Researcher: The target is a DUF4174 domain-containing protein from Winogradskyella: MKYVVLTLLFSSCLFAQDTNAHLWKERVIIISGNEAARDTIDAQFHRFESQLKELRDRKLVIYRCINKFCVYYDSKSKPKMFNREETSENFSISLFGLDGGKKFSSTEVIESNVIFNLVDSMPMRRQELRNKQN

The starting antibody Fv, numbered sequentially along each chain, is: VH: QVQLVQSGAEVKKPGSSVKVSCKASGGTSKNVVTSWVRQAPGQGLEWMGGIMTYFRYPNYAQKFQGRVTITADESTSTAYMELSSLRSEDTAVYYCARTKDNRDVLAFWGQGTLVTVSS VL: DIQMTQSPSSLSASVGDRVTITCRASQSIGNELNWYQQKPGKAPKLLIYAASSLQSGVPSRFSGSGSGTDFTLTISSLQPEDFATYYCQQDYKEPETFGQGTKVEIK

Modeller: All structures and binding changes here are computed, not observed.

Researcher: In CDR-H1, VH S29 has no steady contact, while VH N31 touches target F69 and M81 and hydrogen-bonds to N83 and the C70 and F82 backbones. Is S29F with N31Q expected to keep, gain or lose binding?

Modeller: Likely to lose it. F29 finds no partner and Q31 drops the C70 bond, though either mutation could be responsible.

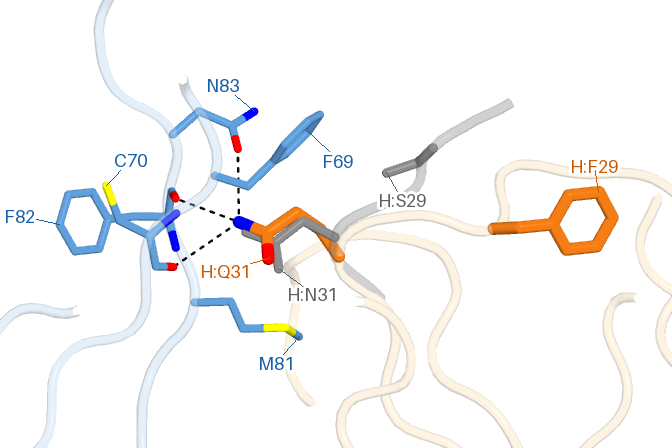
VH S29F and N31Q near target F69, C70 and F82, with old side chains gray, new ones orange and target residues blue. In every panel, a dashed line is a polar contact in that particular model; some don't hold up in repeat predictions, and the text doesn't count them.

Researcher: VH Y54, in CDR-H2, hydrogen-bonds to target E35 and R38 and lies against R38, I66 and F69. How does Y54K with VH N31K rate?

Modeller: Very harmful, most likely. No reliable pose emerges, so the cause is unclear, but lysines may suit these partly hydrophobic sites poorly.

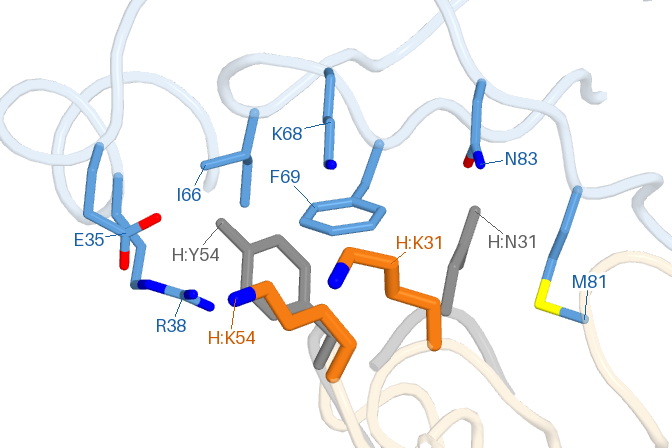
VH N31K and Y54K, overlaid on the parent's pose, near target R38, F69 and M81.

Researcher: VH V32 only grazes target M81. Does V32N with VH N31E lose affinity?

Modeller: Yes, a loss is predicted. N32 has no steady contact, and E31 keeps only target F69 and N83. Glutamate's side chain cannot donate hydrogen bonds to backbone carbonyls, which may matter.

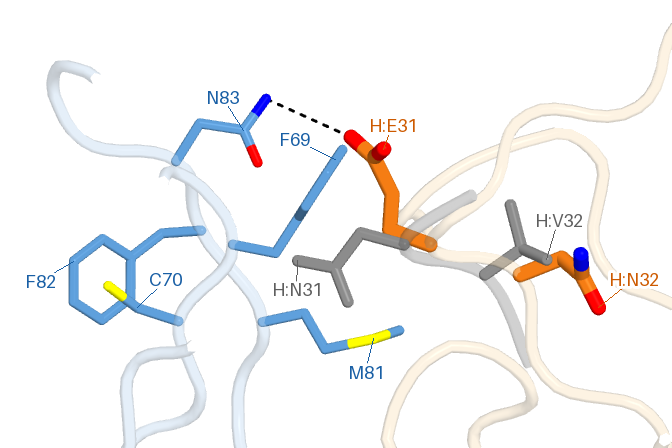
VH N31E and V32N near target C70, M81 and N83.

Researcher: VL D91, in CDR-L3, brushes target K78 and K80. Is D91E with VH Y54G worse than the parent?

Modeller: Yes, far worse in the prediction, with no dependable pose. Glycine removes the tyrosine's ring and hydroxyl, a plausible but unisolated cause.

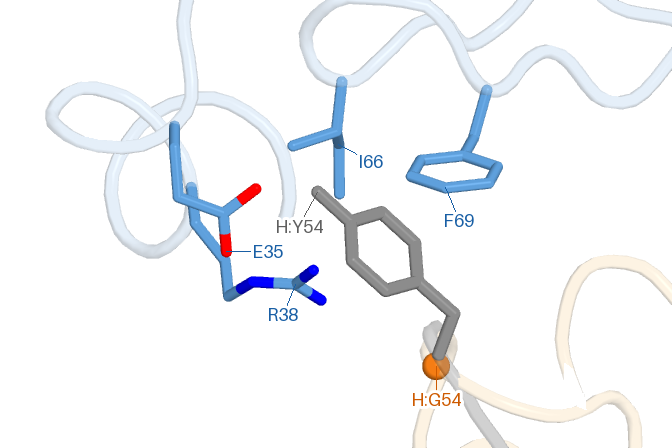
VH Y54G near target E35, R38, I66 and F69.

Researcher: VH N102, in CDR-H3, rests on target M81 and F82. Should N102L with VH N31L count as a gain?

Modeller: No, it is expected to lose binding. Both leucines touch those residues, but position 31 loses its hydrogen bonds, and nonpolar contact apparently cannot compensate.

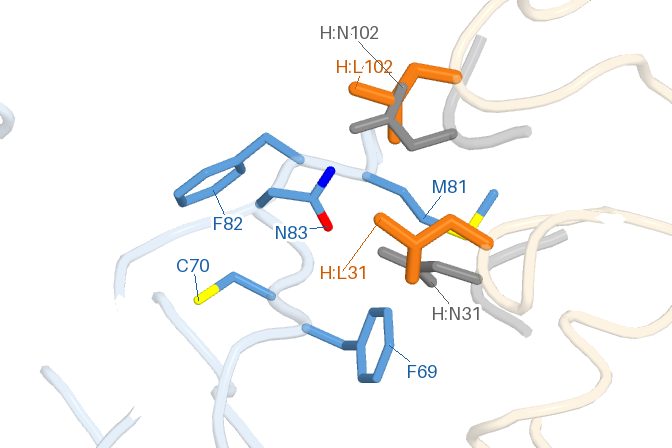
VH N31L and N102L near target F69, M81 and F82.

Researcher: VH V33 touches target M81, and VH Y57 meets F45, E49 and Y73, hydrogen-bonding to E49. What is expected of V33F with Y57F?

Modeller: Probably weaker binding. F33 adds target K78, while F57 retains only F45. Extra bulk at 33 may disturb the fit.

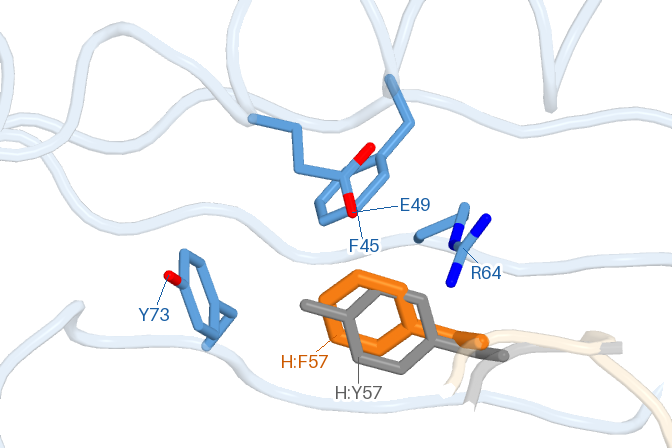
VH Y57F near target F45, E49 and Y73.

Researcher: VL E96 forms a salt bridge with target K78. How would you rate E96Q with VH Y54E?

Modeller: Very harmful, most likely, and no pose is trustworthy. Neutralizing position 96 and putting an acid near target E35 could both hurt.

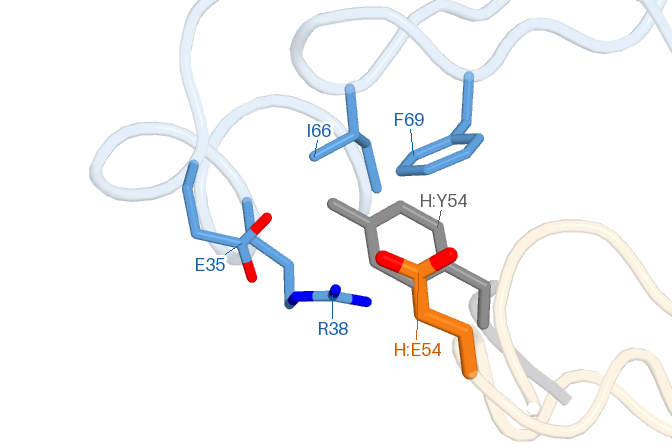
VH Y54E, overlaid on the parent's pose, near target E35, R38 and F69.

Researcher: VH D104 also forms a salt bridge with target K78. Does D104Q with VH Y57V cost affinity?

Modeller: No, predicted affinity is preserved. V57 merely skims target R64, while Q104 touches K78 and M81 and bonds to the P79 backbone. Either the old contacts are dispensable or the new ones offset them.

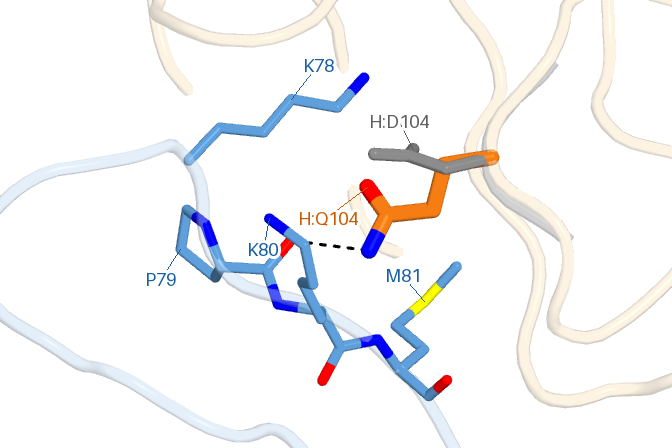
VH D104Q near target K78, P79 and M81.

Researcher: VL E94 lies against target K78. Does E94Y with VH V33A bind worse than the parent?

Modeller: No, it is predicted to bind better and becomes the parent. A33 still touches target M81, Y94 covers K78 and P79, and VH M52 also reaches P79. A ring plausibly suits the proline and the lysine's hydrocarbon stem, though the mutations share the credit.

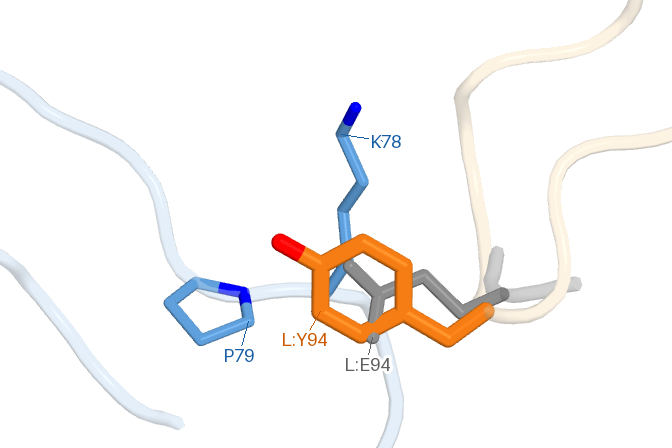
VL E94Y beside target K78 and P79.

Researcher: VH F55 sits on target R64, I66, F69, C70 and V71. Is F55Y with VL Y94I a gain?

Modeller: No, a predicted loss. Y55 bonds to the target F69 and C70 backbones but leaves I66, and I94 misses P79. Reduced nonpolar packing may outweigh the new bonds.

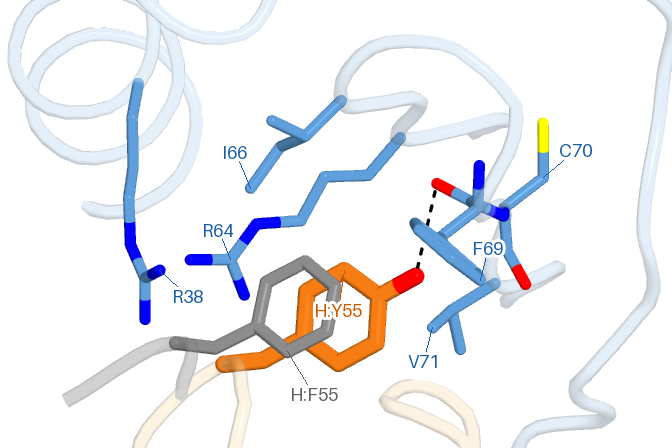
VH F55Y near target I66, F69 and C70.

Researcher: VH M52 touches target V71, P79 and M81, and VH D104 still pairs with K78. What should M52L with D104K do to binding?

Modeller: Likely keep it. L52 retains only target V71 and K104 hardly reaches K78. The contacts do not explain this tolerance.

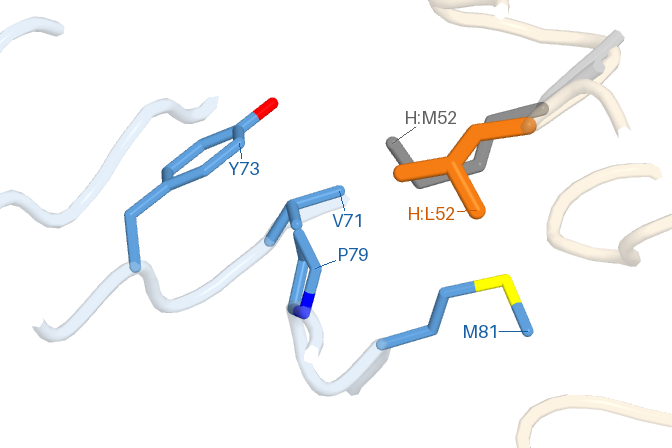
VH M52L near target V71, P79 and M81.

Researcher: VH R56 lies near the like-charged target R38, and VH Y54 engages E35, R38, I66 and F69. How does Y54Q with R56L rate?

Modeller: Harmful, most likely. L56 touches target R38, D39 and D42, but Q54 loses E35 and I66. Relieving repulsion apparently cannot make up for the missing tyrosine.

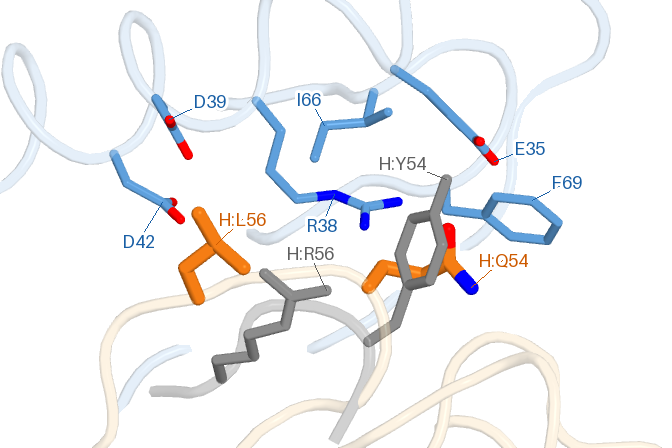
VH Y54Q and R56L near target E35, R38, D39 and I66.

Researcher: VL Y92 touches target S77 and bonds backbone to backbone with K78. Does Y92F with VH N31Q lose affinity?

Modeller: No, affinity is expected to hold. F92 keeps both contacts, so the hydroxyl seems unnecessary. Q31 bonds only to target C70, and its tolerance here casts suspicion on VH S29F earlier.

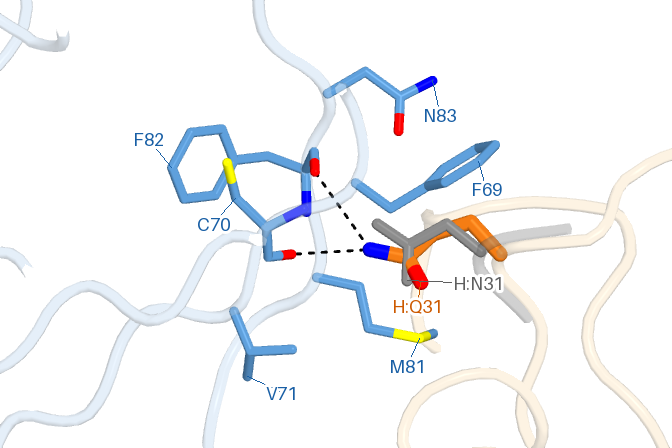
VH N31Q near target F69, C70 and M81.

Researcher: Neither VH T53 nor VH R103 contacts the target steadily. Is T53A with R103E worse than the parent?

Modeller: No, it binds better in the prediction and becomes the parent. A53 just brushes target R38, and E103 M81. Salt bridges appear from VH R56 to target D39 and from VH framework E74 to R38, while VH D104 loses its bridge to K78. The benefit may be indirect, perhaps through loop shape or charge.

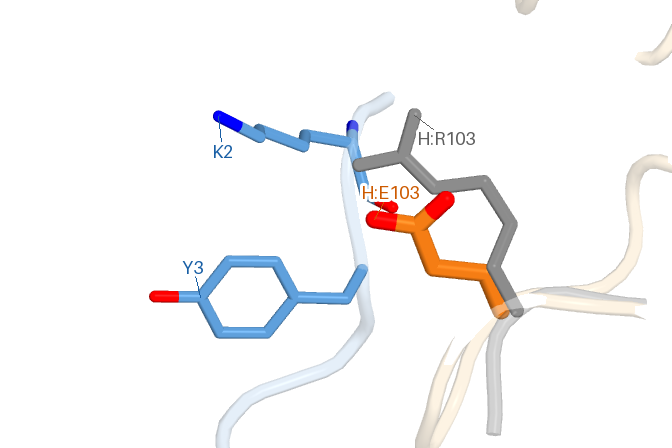
VH R103E with target K2 and Y3.

Researcher: VL S53, in CDR-L2, has no steady contact, and VH N31 still bonds to the target C70 and F82 backbones. Should S53P with N31Q count as a gain?

Modeller: No, predicted binding is about the same. P53 stays clear of the target, and Q31 keeps both bonds, adding N83 but losing M81. Either amide seems acceptable.

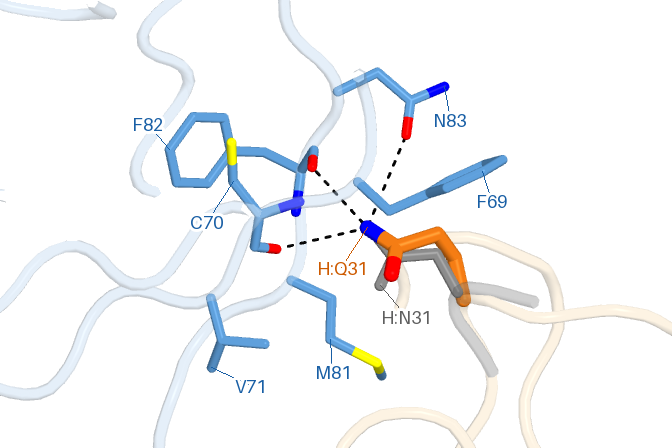
VH N31Q near target C70, F82 and N83.

Researcher: Which design is best overall, and what does this target want?

Modeller: The best carries VH V33A, T53A and R103E with VL E94Y, and its predicted binding is far better than the start's: VH: QVQLVQSGAEVKKPGSSVKVSCKASGGTSKNVATSWVRQAPGQGLEWMGGIMAYFRYPNYAQKFQGRVTITADESTSTAYMELSSLRSEDTAVYYCARTKDNEDVLAFWGQGTLVTVSS VL: DIQMTQSPSSLSASVGDRVTITCRASQSIGNELNWYQQKPGKAPKLLIYAASSLQSGVPSRFSGSGSGTDFTLTISSLQPEDFATYYCQQDYKYPETFGQGTKVEIK

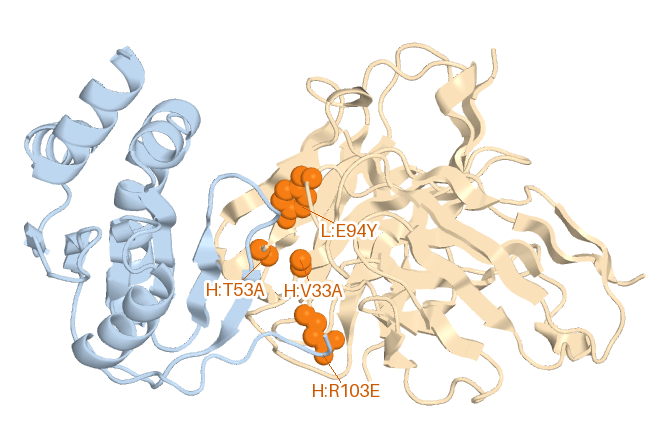
The final complex, target pale blue and binder pale orange, with mutated side chains as orange spheres.

Modeller: The predictions favor aromatics at VH 54 and 55: tyrosine bridging target helix residues E35 and R38 to strand residues I66 and F69, and phenylalanine over I66 and V71. VH 31 suits an amide that bonds to the backbone at target C70 and F82. The target's K78 and P79 loop suits tyrosine at VL 94, with acidic VL E96 and E32 meeting K78 and K80. VH 52, 57 and 104 appear more forgiving.

Since mutations come in pairs, individual roles remain inferences, but the predictions argue against replacing VH Y54, putting charged or purely nonpolar side chains at VH 31, or adding bulk at VH 33.